Biochemist: The target is a PqqD family protein from a Bdellovibrionales bacterium, possibly just one domain of it.

Target sequence: MWKQHKDVVTQENKEGAFLLHMQTGVYFGLDEVGKIIWSQLKNSCNTKDIYEFIASSYNIPIHQAKSDTLEFIQHLQENELIVEEL

Starting nanobody: EVQLAESGGGLVEPGGSLRLSCAASGRTSLIETIGWGRQAPGKQRELVATIDSRGRTNYVDSVKGRFTISRDNAKNTVYLQMNSLKPEDTAVYYCNAIIRLSKPLTRDSWGQGTQVTVSS

Predicted structure:
Amino acid sequence: MWKQHKDVVTQENKEGAFLLHMQTGVYFGLDEVGKIIWSQLKNSCNTKDIYEFIASSYNIPIHQAKSDTLEFIQHLQENELIVEEL
Amino acid sequence: EVQLAESGGGLVEPGGSLRLSCAASGRTSLIETIGWGRQAPGKQRELVATIDSRGRTNYVDSVKGRFTISRDNAKNTVYLQMNSLKPEDTAVYYCNAIIRLSKPLTRDSWGQGTQVTVSS
Repeated sequence: MWKQHKDVVTQENKEGAFLLHMQTGVYFGLDEVGKIIWSQLKNSCNTKDIYEFIASSYNIPIHQAKSDTLEFIQHLQENELIVEEL
Repeated sequence: EVQLAESGGGLVEPGGSLRLSCAASGRTSLIETIGWGRQAPGKQRELVATIDSRGRTNYVDSVKGRFTISRDNAKNTVYLQMNSLKPEDTAVYYCNAIIRLSKPLTRDSWGQGTQVTVSS
């Protein structure tokens, strides 16, 4: 289960979002799909629910949605934007 | 990782010129946009000039016509030619890159900065 880090500030717009990690001072950009996934992470969410939602919403093969979602989640974790919940 | 190293700052009289260099190293293929920001004492950092992978440039209004951004892809180096310098241009100038981590996610990267001082 993954959830947004409590110290990350989000500023949304029509085309995506900007994130600021208040502890590191680093800015990040999200496109529209990234913003949608990010909003799911406001509450604890498992990776499978995310990529199934993306595959259905964008009509893409589930294996591609899974691969893309896992890569995105890994980068969010590596940049301290999300935390793992039990 | 992408590392950015600035050089070329210094002291110059009003009306003078300087050329800043930013050498990028590491995984430079991940850079989508590179450019320059600046931070004057007591002010927030602002982007000044950018150049994207297609060579398209953007400038903040206060430097249009005076500053020119260019790049040498073979050297992974970006330049800021600063002409007609004014005291208001005094700041620490930072190289900035937008790094594509994945399709939906980018990250800012900043160099350590080079001081530009415009004073009589």

Where is the site?

Structural biologist: Along the target's strand from V26 to L30, the following D31, and neighbouring helices bearing V33, F72 and H75. The nanobody meets it with CDR3 residues 101 to 108, numbered sequentially along the chain. Every structure and binding outcome here is computed, not measured.

Biochemist: The first trial makes P104->K and T106->N in the nanobody. How does it stack up against the start?

Structural biologist: Roughly level in the predictions, so the start remains the current lead. Both positions keep their backbone hydrogen bonds, 104 to the target's D31 and 106 to G29. Lysine adds packing around V33, G34 and I37 to proline's contact with F72, without a net gain for the pair.

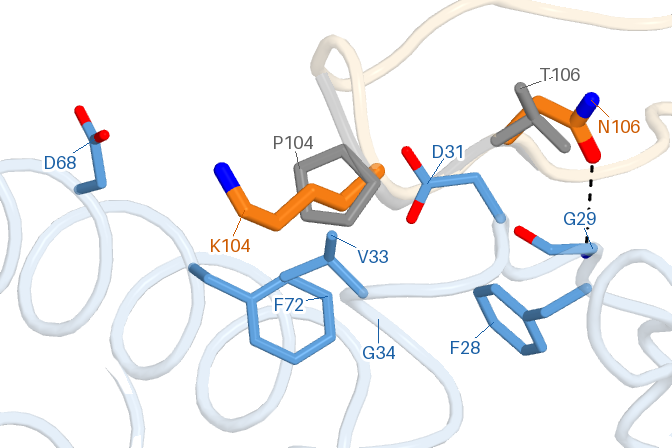
P104->K and T106->N near target G29, D31 and F72, with old side chains gray, new ones orange and target residues blue. Here and below, any dashes link polar atoms that lie close in one sampled model; the text goes by what most predictions agree on, which may be fewer bonds.

Biochemist: Do K103->N and L105->M improve recognition?

Structural biologist: No, predicted recognition worsens sharply, and no reliable pose emerges. K103 had a salt bridge to the target's D31, which neutral asparagine cannot make, while L105 lay against F28, F72, H75 and L76. Either change could be responsible.

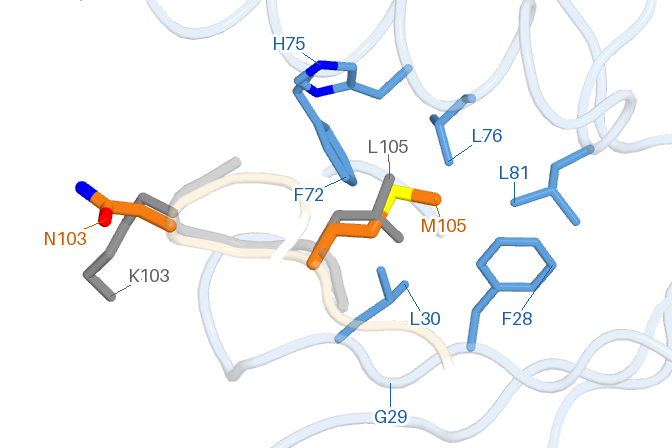
L105->M and K103->N beside target F28, F72, H75 and L76.

Biochemist: What is the impact of L101->G with P104->I?

Structural biologist: Most likely very negative; the model cannot place the nanobody with confidence. Glycine removes the side chain resting on the target's H75, and isoleucine replaces the rigid proline against F72. Together they may leave the loop too floppy.

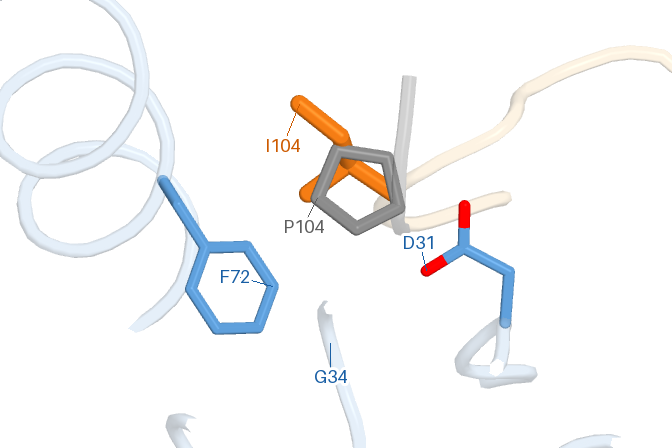
P104->I beside target D31, G34 and F72.

Biochemist: Does L105->M with R107->K bind more tightly?

Structural biologist: Yes, in the predictions, and it becomes the current lead. Flexible, nonpolar methionine keeps leucine's contacts and also reaches the target's L30. K107 lies on V26 and F28 as arginine did, adding a hydrogen bond to N79. Either could help, and methionine's acceptance here points to K103->N as the earlier problem.

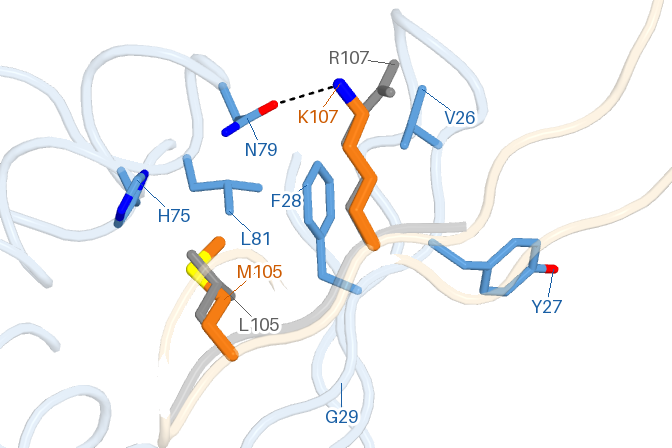
L105->M and R107->K near target V26, F28, H75 and N79.

Biochemist: How does K103->I with T106->V compare with the current lead?

Structural biologist: Far behind in predicted binding, with no dependable pose. Isoleucine cannot pair with the target's D31, and valine lacks threonine's hydroxyl beside G29. Losing the lysine's charge is again a plausible cause, though not an isolated one.

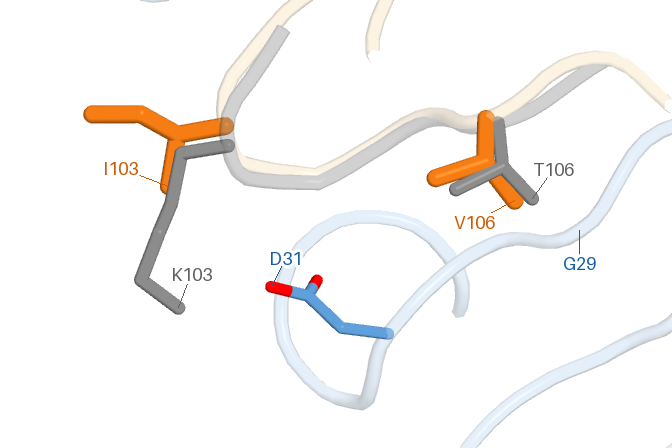
T106->V and K103->I near target G29 and D31.

Biochemist: Is the target better recognized with T106->V and D108->N?

Structural biologist: No, modelled recognition is much worse. Backbone pairing with the target's G29 and Y27 survives, but the hydroxyl's bond to G29 goes, as does the salt bridge from the nanobody's K103 to D31. N108 contacts Y27 just as aspartate did, so any cost of removing that charge is not visible locally.

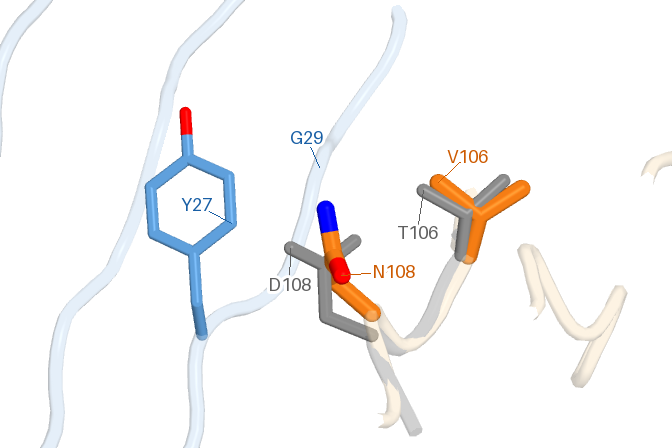
T106->V and D108->N beside target Y27 and G29.

Biochemist: What effect do S102->N and D108->W have?

Structural biologist: Strongly negative, most likely, and the pose becomes uncertain. S102 only grazed the target's E71, F72 and H75, whereas D108 paired with the backbone of Y27. A bulky, uncharged tryptophan might disturb that end of the pairing.

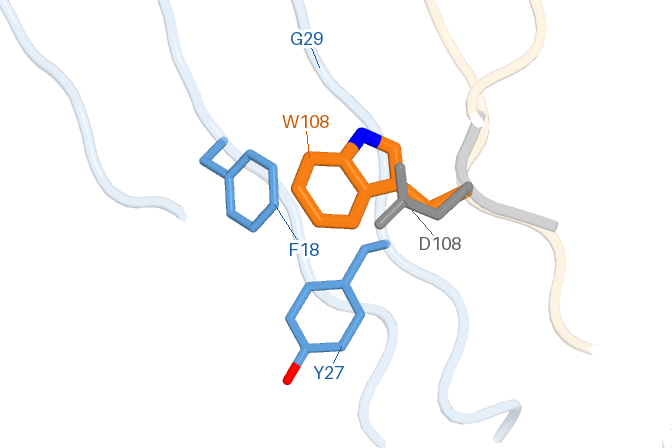
D108->W near target F18, Y27 and G29.

Biochemist: Is binding tighter with L101->S and T106->D?

Structural biologist: No, it is predicted to be far weaker, without a trustworthy pose. Small, polar serine gives up leucine's packing on the target's H75. Aspartate would put a charge beside the backbone pairing with G29, where shedding water could be costly.

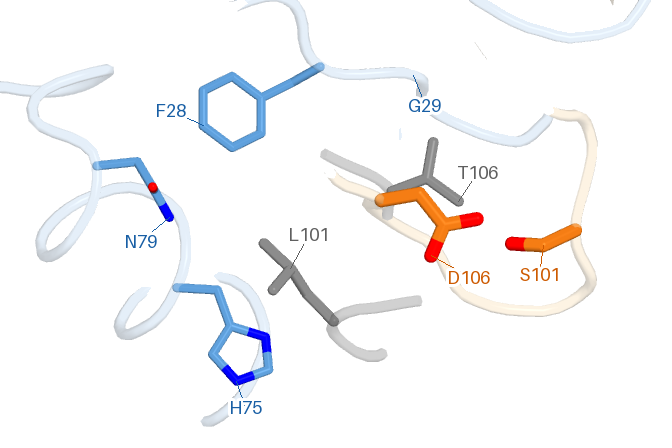
T106->D and L101->S near target F28, G29 and H75.

Biochemist: Where does S102->T with P104->V stand?

Structural biologist: Ahead in the predictions, so both mutations join the current lead. Threonine's extra methyl group accompanies firmer packing on the target's E71 and H75. Valine keeps proline's backbone bond and F72 contact while adding packing on D31, V33 and G34. The nanobody's K103 also switches its salt bridge from D31 to D68, and L101 gains F28. The gain may reflect a better seating of the whole loop.

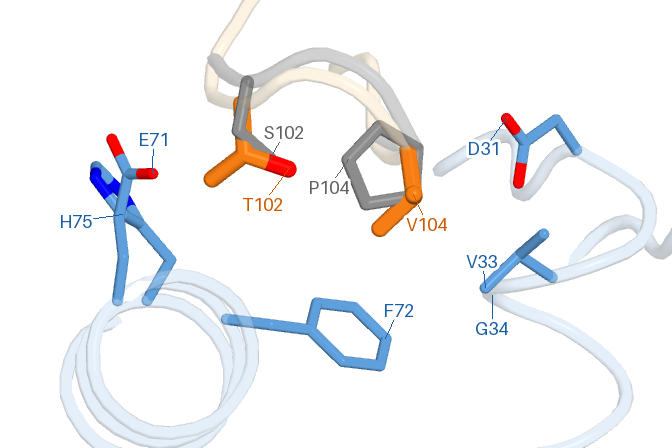
P104->V and S102->T beside target D31, V33, G34, E71, F72 and H75.

Biochemist: Do T57->I and T106->V sharpen recognition?

Structural biologist: Yes, predicted recognition improves, and this is now the current lead. Position 57, in CDR2, has no stable target contact before or after. V106 loses the hydroxyl's bond but keeps the backbone pairing and packs on the target's G29, while the nanobody's K107 lets go of N79. The contacts do not readily explain the gain. Valine's earlier poor showings may reflect its partner mutations or the different loop around it.

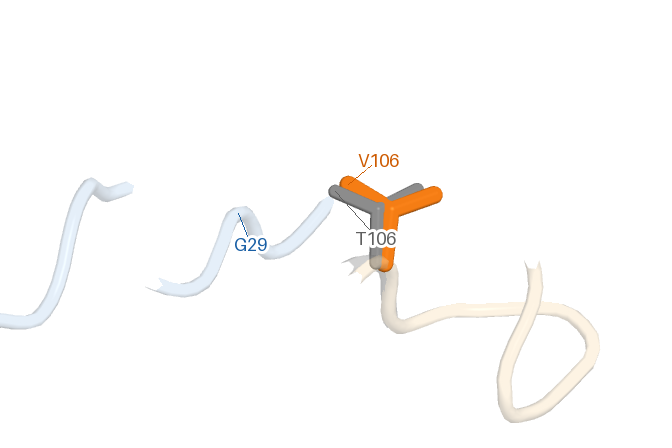
T106->V beside target G29.

Biochemist: How would you describe the impact of T102->A and K103->P?

Structural biologist: Negative, most likely. Alanine only brushes the target's H75, where threonine packed on both it and E71. Proline forfeits the D68 salt bridge and hardly reaches D31 or E71. The nanobody's M105 picks up H75, apparently too little to compensate.

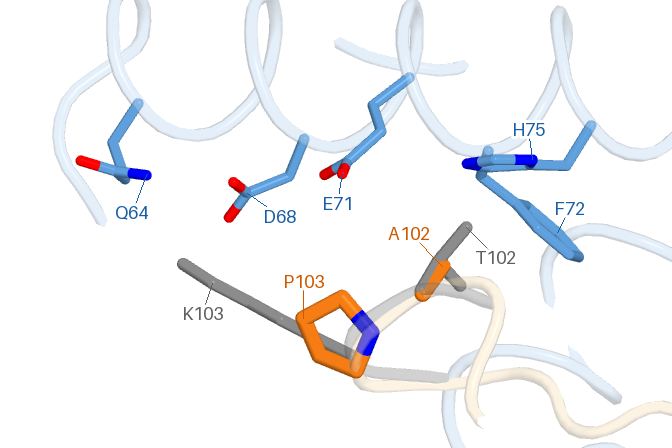
K103->P and T102->A near target D68, E71 and H75.

Biochemist: Would L101->G with V104->I hold the target more tightly?

Structural biologist: No, far less tightly by prediction, and no convincing pose is found. Glycine abandons the target's F28 and H75. Isoleucine is slightly larger than the valine against V33, G34 and F72, but the longer lysine was tolerated there, so I suspect the glycine more.

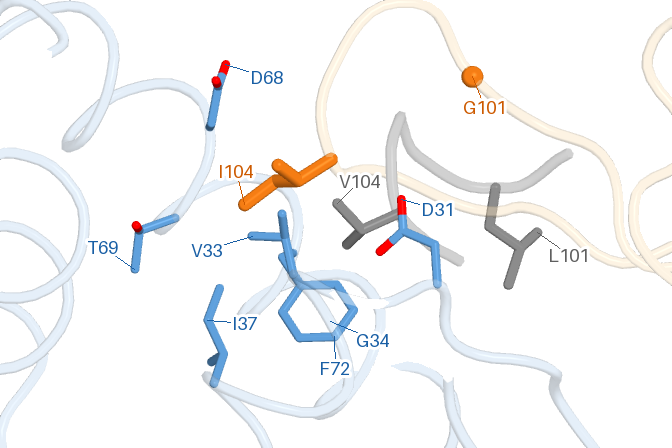
V104->I and L101->G near target D31, V33, G34 and F72.

Biochemist: How does V104->Y with M105->P stack up?

Structural biologist: Well behind the current lead in the model, with its placement unresolved. Tyrosine's rigid ring may crowd the target's V33 and G34. Proline cannot match methionine's reach to F28, L30, F72 and L76, and could distort the paired backbone on either side.

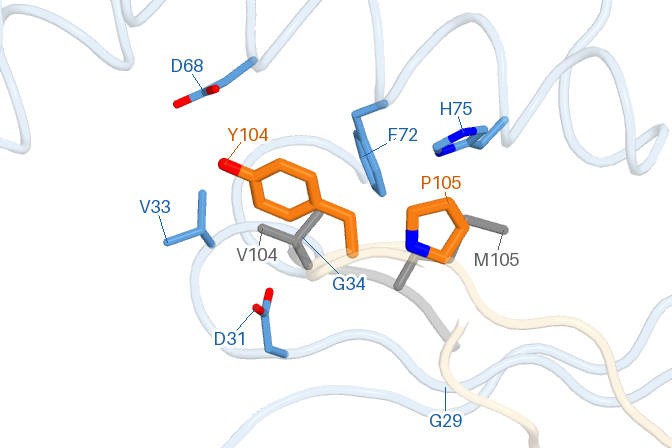
V104->Y and M105->P near target G29, V33, G34 and F72.

Biochemist: Do K103->Y and D108->T confer better recognition?

Structural biologist: No, computed recognition drops steeply. Tyrosine loses the salt bridge to the target's D68 and makes only glancing contact with D31. T108 keeps aspartate's contacts with Y27 and adds a hydrogen bond to its backbone. The lost bridge is the visible defect, although removing the charge at 108 may also matter.

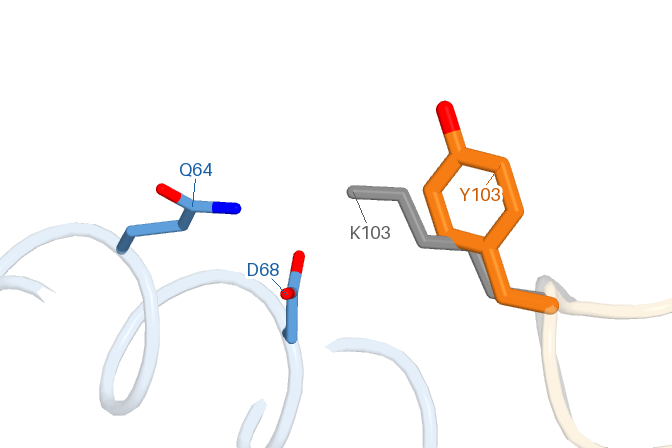
K103->Y near target Q64 and D68.

Biochemist: And the effect of L101->W with K107->M?

Structural biologist: Probably severely negative; the prediction settles on no clear pose. Tryptophan may be too large for leucine's place against the target's F28 and H75. Methionine could mimic lysine's packing on V26 and F28, but lacks its positive tip.

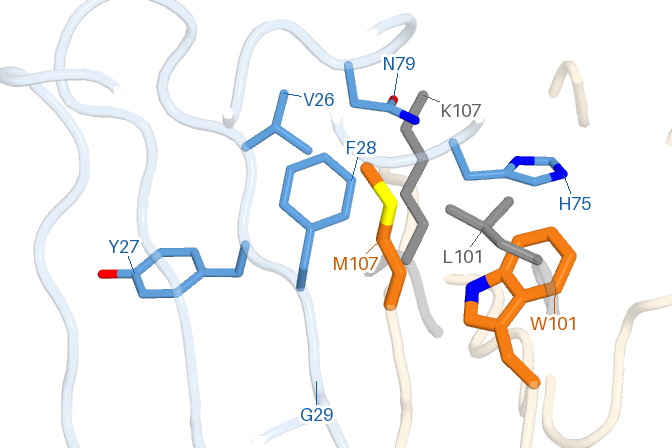
K107->M and L101->W, laid onto the earlier design's pose, near target V26, F28 and H75.

Biochemist: Does L101->G with T102->L give tighter binding?

Structural biologist: No, predicted binding is much weaker, again without a credible pose. Glycine strips away the packing on the target's F28 and H75, and leucine may not fit where compact threonine met E71 and H75. Both changes unsettle contact with the same helix.

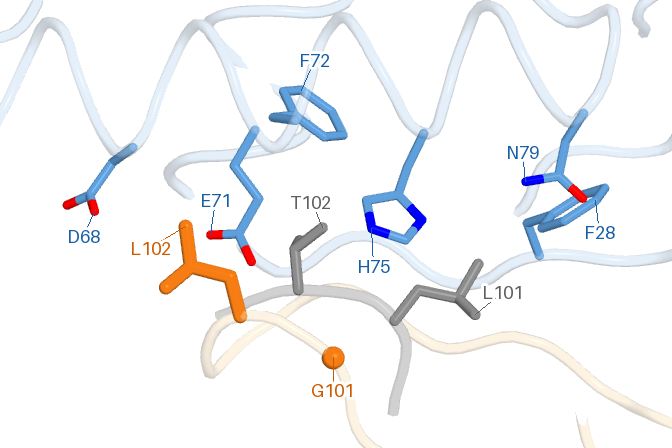
T102->L and L101->G, laid onto the earlier design's pose, near target F28, E71 and H75.

Biochemist: Which design is best overall?

Structural biologist: The one carrying T57->I, S102->T, P104->V, L105->M, T106->V and R107->K. It is predicted to bind far better than the start, with a confidently modelled interface.

Final sequence: EVQLAESGGGLVEPGGSLRLSCAASGRTSLIETIGWGRQAPGKQRELVATIDSRGRINYVDSVKGRFTISRDNAKNTVYLQMNSLKPEDTAVYYCNAIIRLTKVMVKDSWGQGTQVTVSS

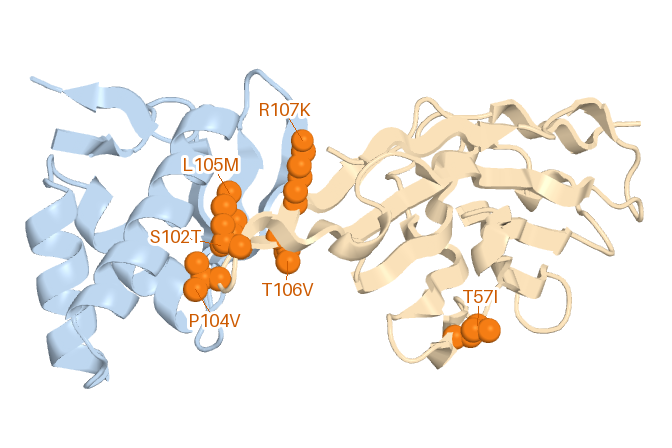
The whole final complex, with the target pale blue, the nanobody pale orange and side chains that differ from the start as orange spheres.

Biochemist: So what does this target want from a binder?

Structural biologist: The predictions favor a CDR3 that extends the target's sheet, with the backbones of binder positions 104, 106 and 108 bonded to D31, G29 and Y27. Nonpolar side chains cover the adjoining surface: leucine at 101 on F28 and H75, valine at 104 by V33, G34 and F72, and methionine at 105 among F28, L30, F72 and L76. Compact threonine suits 102 against E71 and H75, valine suits 106 in this setting, and lysine at 107 lies across V26 and F28. Lysine at 103 supplies a charge for D68 or D31.

They argue against replacing the binder's L101, K103 or D108, since every variant doing so falls behind, and against tyrosine at 104 combined with proline at 105. Mutations always come in pairs here, so each single-position preference remains an inference.